# Side-chain swaps in a nanobody against a Chloroflexota IclR-type HTH protein

Target, an HTH iclR-type domain-containing protein from a Chloroflexota bacterium: MPLKYAEQVLGALGPGERRSASEISAELGLPLRPVYRTLTALYSQRLVNRDVSRGRRPALWWRPDVR

Starting binder, a 122-residue nanobody (VHH): QVQLVESGGGSVQPGESLRLSCQASGRIFSKLNMAWYRQAPGKQRELVARITTSGKTFYGDSAWGRFTISRDNTRNTVYLQMTSLNVEDTAVYYCNGLLRSGGSVIKIDDYWGRGTQVTVSS

The predicted pose of the binder on its target:
Amino acid sequence: MPLKYAEQVLGALGPGERRSASEISAELGLPLRPVYRTLTALYSQRLVNRDVSRGRRPALWWRPDVR
Amino acid sequence: QVQLVESGGGSVQPGESLRLSCQASGRIFSKLNMAWYRQAPGKQRELVARITTSGKTFYGDSAWGRFTISRDNTRNTVYLQMTSLNVEDTAVYYCNGLLRSGGSVIKIDDYWGRGTQVTVSS
């Protein structure tokens, strides 16, 4: 089943960009929870990477280099 | 295949304006989300602006209130109107096209132009 917001979320992760779920949510005008769920599903499908949160800094997400 | 060619760069004084253009070859321009990025020497490339196929825009922090992205699908062209330029805007400006294939399989392809130099100096 395709994710409802997958294409929008991927479009908010430009090449070389690393962004938090809240930044993506703000760009797209979508609630944070669906954006986070979409990112997590894309991560499980290897379509995005993430780092871990560091202290008060949120996790960052990015598209892997697909060339 | 898509080729992107930027134009409109040049040298200007602080406070002046420039309009950048990026023309796409091929028939898929109307399917591309378009963006402008810039890179100054020794700095990481940064997003300036995005425009979706439907015309929705997003601006990076560097562009705030001064730059306008637009597109003309009949001319296969995306524009960046830059006003109130300052020295920190000096960079190579790159056009980017993002193709997202529809259907049940998500494919993302990026296309890059070679860049156009913008220099702001007194």

The site combined helical target residues (E7, L10, A12, E27, L28) with loop residues (P15, E17, R19, R63). In the starting design, the binder's CDR2 faced the acidic pair E17 and E27, and its CDR3 reached E7, L10 and R63. Binder framework residues Y37 and W112 rested against target P15, with Y37 also hydrogen bonding to E17.

Numbering runs sequentially along each chain and follows no antibody scheme. All structures and binding outcomes here were computed by a predictive model, and none was measured.

## R50Y

With R50Y applied to the binder, predicted binding went down. In CDR2, R50 had formed salt bridges with target E17 and E27, and it lay against A12 while hydrogen bonding to that residue's backbone.

The tyrosine variant could not be placed reliably on the target. Losing the positive charge between two carboxylates was the likely cause, even though that charge also sat near target R19. R50 stayed.

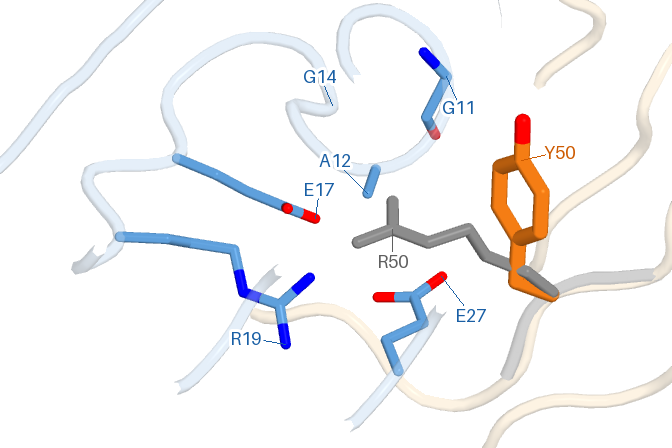
R50Y laid onto the earlier pose, with the old side chain gray, the new one orange and target residues, including A12, E17, R19 and E27, blue. In every panel, a dashed line is a polar contact in that particular model; a bond that most other predictions lack is treated as absent in the text.

## I28T

I28T yielded a binder predicted to hold the target more tightly. Neither isoleucine nor threonine kept up any contact with the target from this CDR1 position, although elsewhere binder I106 began to pack against target L47.

The effect may have been indirect, since the local contacts did not explain it. This variant became the parent sequence, meaning the best design so far and the base for further swaps.

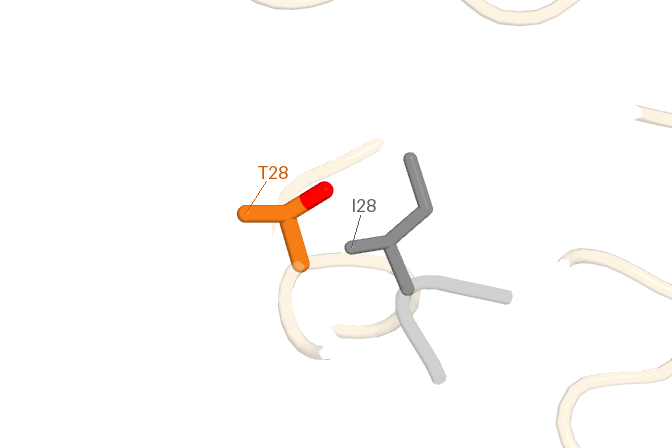
I28T in close-up, with no target residue near enough to be drawn.

## F58N

Predicted affinity for F58N showed a large decline from the parent sequence. The CDR2 phenylalanine had leaned on target E27, one of the salt-bridge partners of binder R50.

Asparagine is smaller and polar, and probably could not replace the broad face of the ring. The model found no dependable binding arrangement, and the swap was dropped.

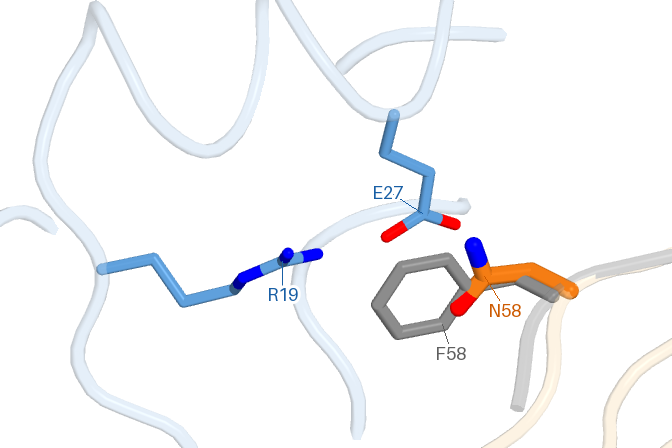
F58N beside target R19 and E27.

## D110Q

When D110Q was applied, modelled binding fell sharply. In CDR3, D110 had paired with target R63 through a salt bridge and also packed against V66.

Glutamine can still hydrogen bond, but it is longer and neutral, and the variant's position on the target became uncertain. That suggested the charge pair mattered, and D110 was kept.

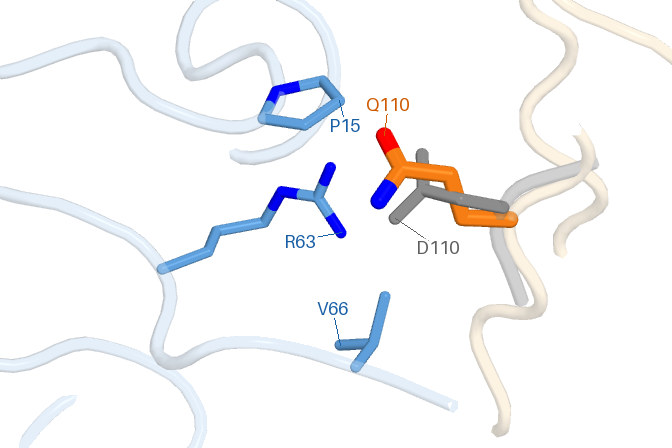
D110Q laid onto the earlier pose, with target P15, R63 and V66.

## F58L

F58L gave a much looser binder in the prediction. Leucine kept this CDR2 position hydrophobic but removed the ring that had covered target E27, and no convincing complex emerged.

Hydrophobicity alone was apparently too little, perhaps because a branched side chain fits this surface less well than a flat one. The parent sequence was unchanged.

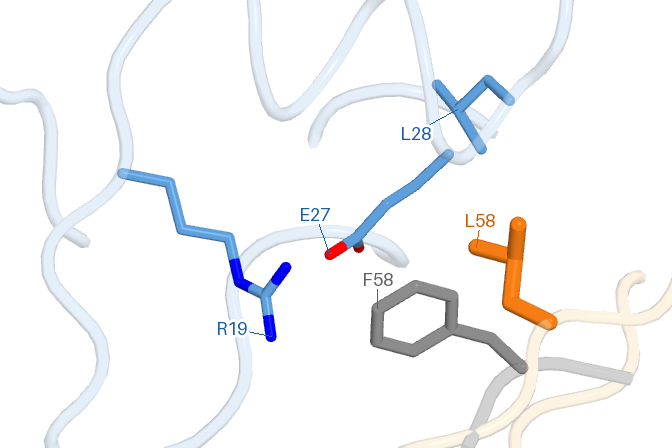
F58L with target R19, E27 and L28.

## N33D

For N33D, computed affinity dropped far below that of the parent sequence. N33, in CDR1, had only grazed target G11, yet the aspartate variant had no well-defined placement.

The two side chains are nearly the same shape, so charge was the natural suspect: a new carboxylate near target E7 could be repelled. N33 was retained.

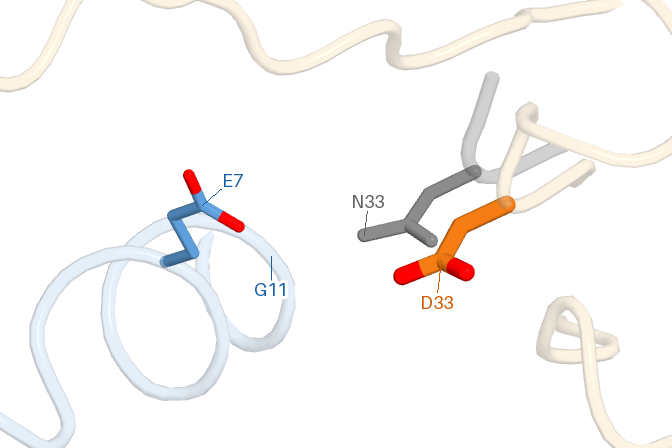
N33D near target E7 and G11.

## R50M

With R50M in place, predicted binding went down steeply. Methionine resembles the long, flexible stem of arginine but lacks the charged tip that had bridged target E17 and E27. Its side chain also cannot donate a hydrogen bond to the A12 backbone.

The bound orientation was left unresolved, suggesting that reach without the polar chemistry was insufficient. The swap was discarded.

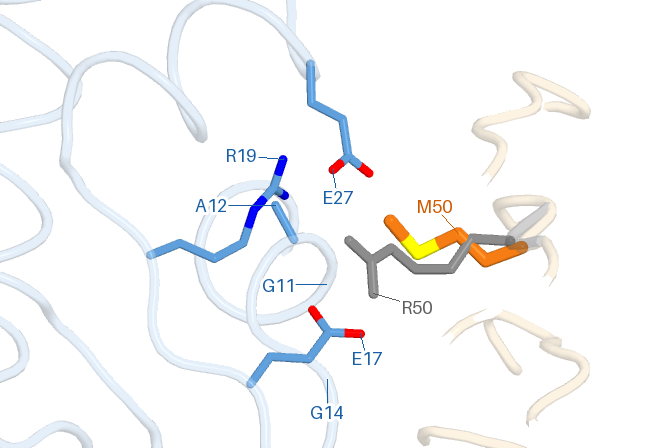
R50M laid onto the earlier pose, among target A12, E17, R19 and E27.

## F58G

F58G produced a far weaker predicted binder. Glycine removed the whole side chain that had rested on target E27, and the model could not settle on a complex.

Extra flexibility in CDR2 may have contributed, but loss of the ring was what this variant shared with F58N and F58L. F58 stayed.

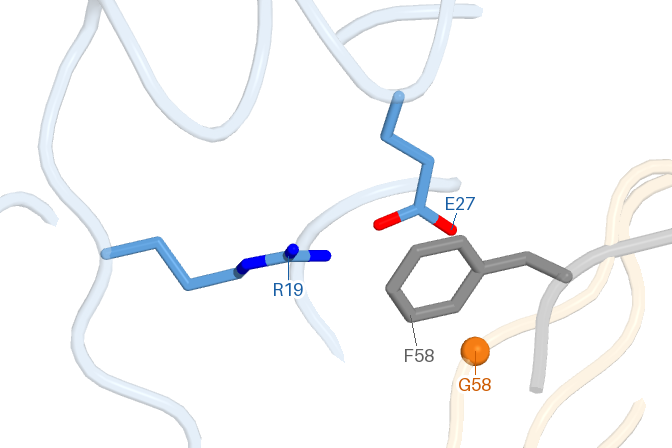
F58G next to target R19 and E27.

## L98R

The affinity predicted for L98R marked a steep decline from the parent sequence. In CDR3, L98 had made only glancing contact with target L10, G11 and R63.

Arginine would bring a longer, positive side chain between a hydrophobic leucine and another arginine, which plausibly explained why no trustworthy pose was found. Light contact did not mean the position was free to change, and L98 was kept.

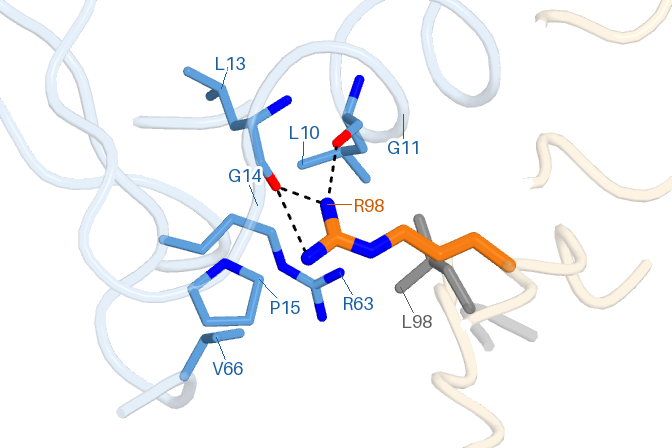
L98R with surrounding target residues, including L10, G11, P15 and R63.

## N96Y

When N96Y was applied, predicted binding went up by a large margin. At the base of CDR3, asparagine had just brushed target P15. Tyrosine packed against that proline and hydrogen bonded to target R63, while binder N33 gained a hydrogen bond to target E7.

Aromatic rings sit well against proline, and the hydroxyl offers arginine a polar partner, so the larger side chain probably filled an underused space. The parent sequence now carried I28T/N96Y.

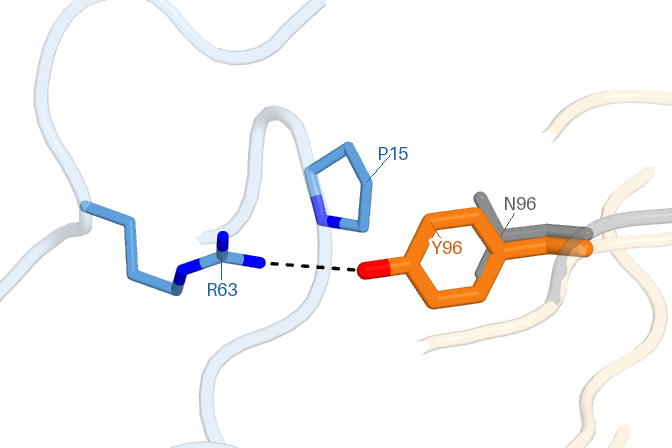
N96Y with target P15 and R63.

## S104R

S104R yielded a binder predicted to be about equivalent to the parent sequence. The CDR3 serine had skimmed target Q45. In the variant, binder R104 and I106 each formed a backbone hydrogen bond with Q45.

Those bonds brought no clear benefit, possibly because they only replaced bonds to water. The swap was not carried forward.

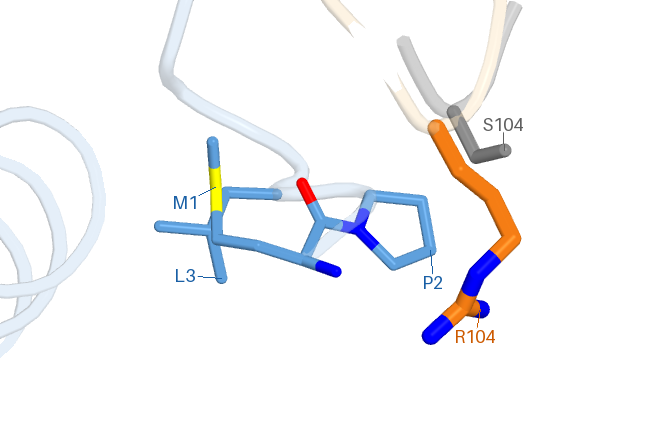
S104R near target M1, P2 and L3.

## S104K

Computed affinity for S104K showed no real departure from the parent sequence. Lysine kept the faint contact with target Q45 and added an equally faint one with L3.

Serine and two long, positive side chains had now fared alike, which suggested a peripheral position that contributed little. S104 remained.

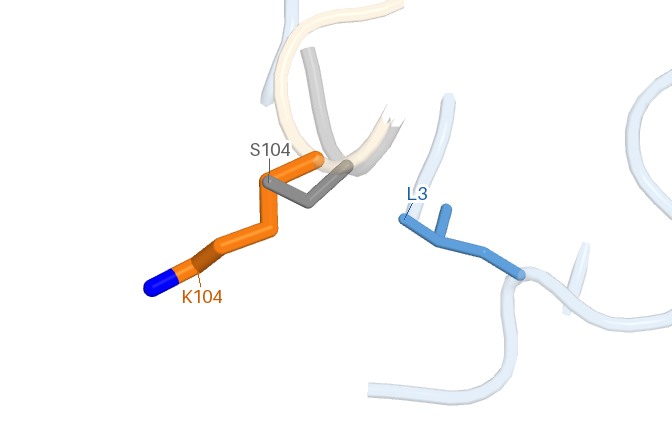
S104K beside target L3.

## F58Y

With F58Y applied, modelled binding stayed roughly flat. Tyrosine preserved the packing against target E27 and added a hydrogen bond to target R19.

This fitted the idea that the aromatic ring did the useful work, with the extra bond perhaps just repaying the cost of taking water off the polar groups. The parent sequence kept phenylalanine.

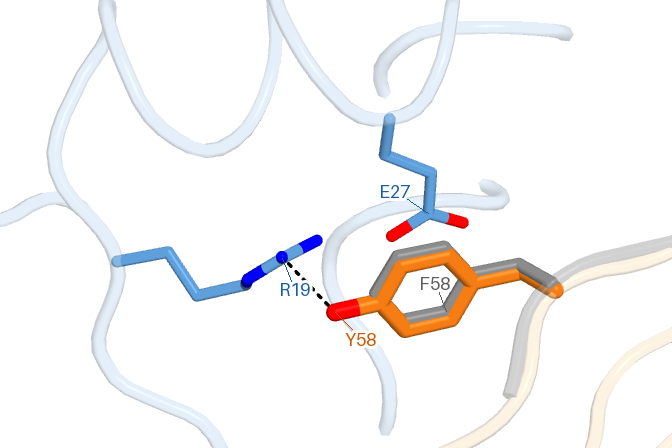
F58Y with target R19 and E27.

## R50V

R50V made for a much looser predicted binder. In this parent sequence, R50 hydrogen bonded to the backbones of target G11 and A12 while still bridging E17 and E27.

Short, nonpolar valine can supply none of those interactions, and the variant had no reliable docking position. Even with Y96 present, the interface appeared to depend on the arginine, which was kept.

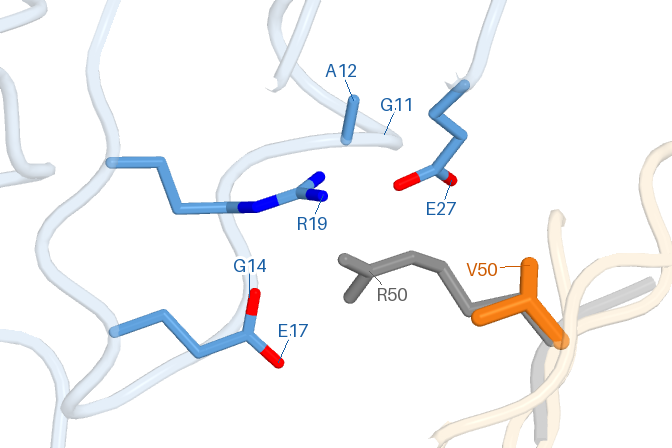
R50V laid onto the earlier pose, with target G11, A12, E17, R19 and E27.

## R100V

Predicted affinity for R100V improved on the parent sequence. In CDR3, R100 had originally hydrogen bonded to the backbone of target E7, but by this stage it only packed against that residue, with no salt bridge. Valine packed against both E7 and L10. Nearby, binder L98 settled onto target L10, and binder I108 gained contact with target L47.

A compact nonpolar side chain probably let the loop fit more closely over this hydrophobic patch. The parent sequence became I28T/N96Y/R100V.

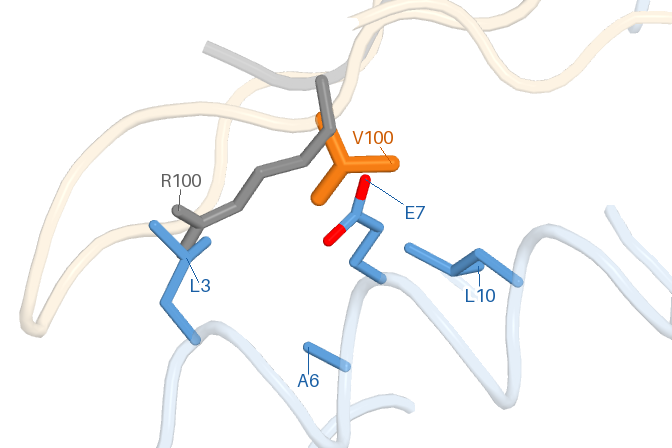
R100V with target L3, A6, E7 and L10.

## F58L on the I28T/N96Y/R100V background

When F58L was applied to this parent sequence, predicted binding went down. Leucine packed against target E27, as phenylalanine had, and the loss was milder than in the earlier F58L variant.

Better contacts elsewhere may have held the complex in place, but leucine still seemed a poorer fit than a ring. F58 was retained.

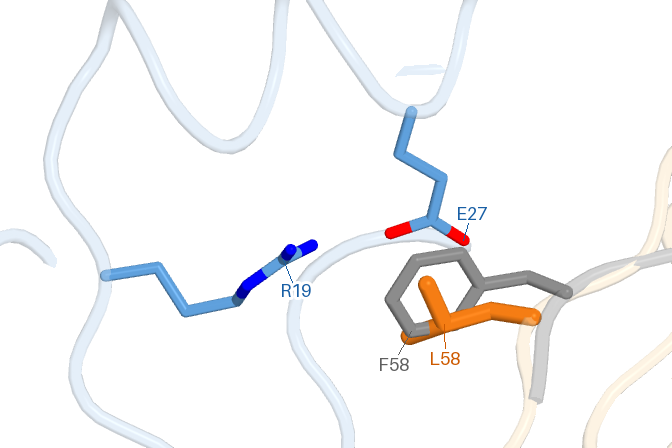
F58L alongside target R19 and E27.

## The final design and what the target wants

The best design was I28T/N96Y/R100V, with a confidently modelled interface and predicted binding far better than at the start.

Final sequence: QVQLVESGGGSVQPGESLRLSCQASGRTFSKLNMAWYRQAPGKQRELVARITTSGKTFYGDSAWGRFTISRDNTRNTVYLQMTSLNVEDTAVYYCYGLLVSGGSVIKIDDYWGRGTQVTVSS

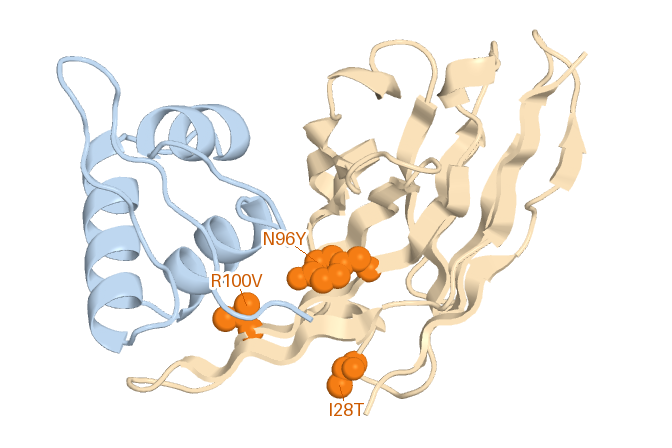
The whole final complex, with the target pale blue, the binder pale orange and side chains that differ from the start as orange spheres.

The predictions favored two charged anchors on the binder: arginine at 50 for target E17 and E27, and aspartate at 110 for target R63. They also favored an aromatic ring, phenylalanine or tyrosine, at binder position 58 against target E27. Tyrosine at 96 joined binder Y37 and W112 around target P15 while reaching R63.

Over target L10 and L47, the preferred surface was nonpolar, supplied by binder L98, V100, I106 and I108. Threonine at binder position 28 was favored for no evident local reason, and position 104 accepted serine, arginine and lysine about equally.

The binder changes to avoid, going by the predictions, were neutralizing either charged anchor, removing the ring at 58, and introducing aspartate at 33 or arginine at 98 near like charges on the target. An added hydrogen bond did not by itself ensure better predicted binding, whereas each swap that helped came with new packing.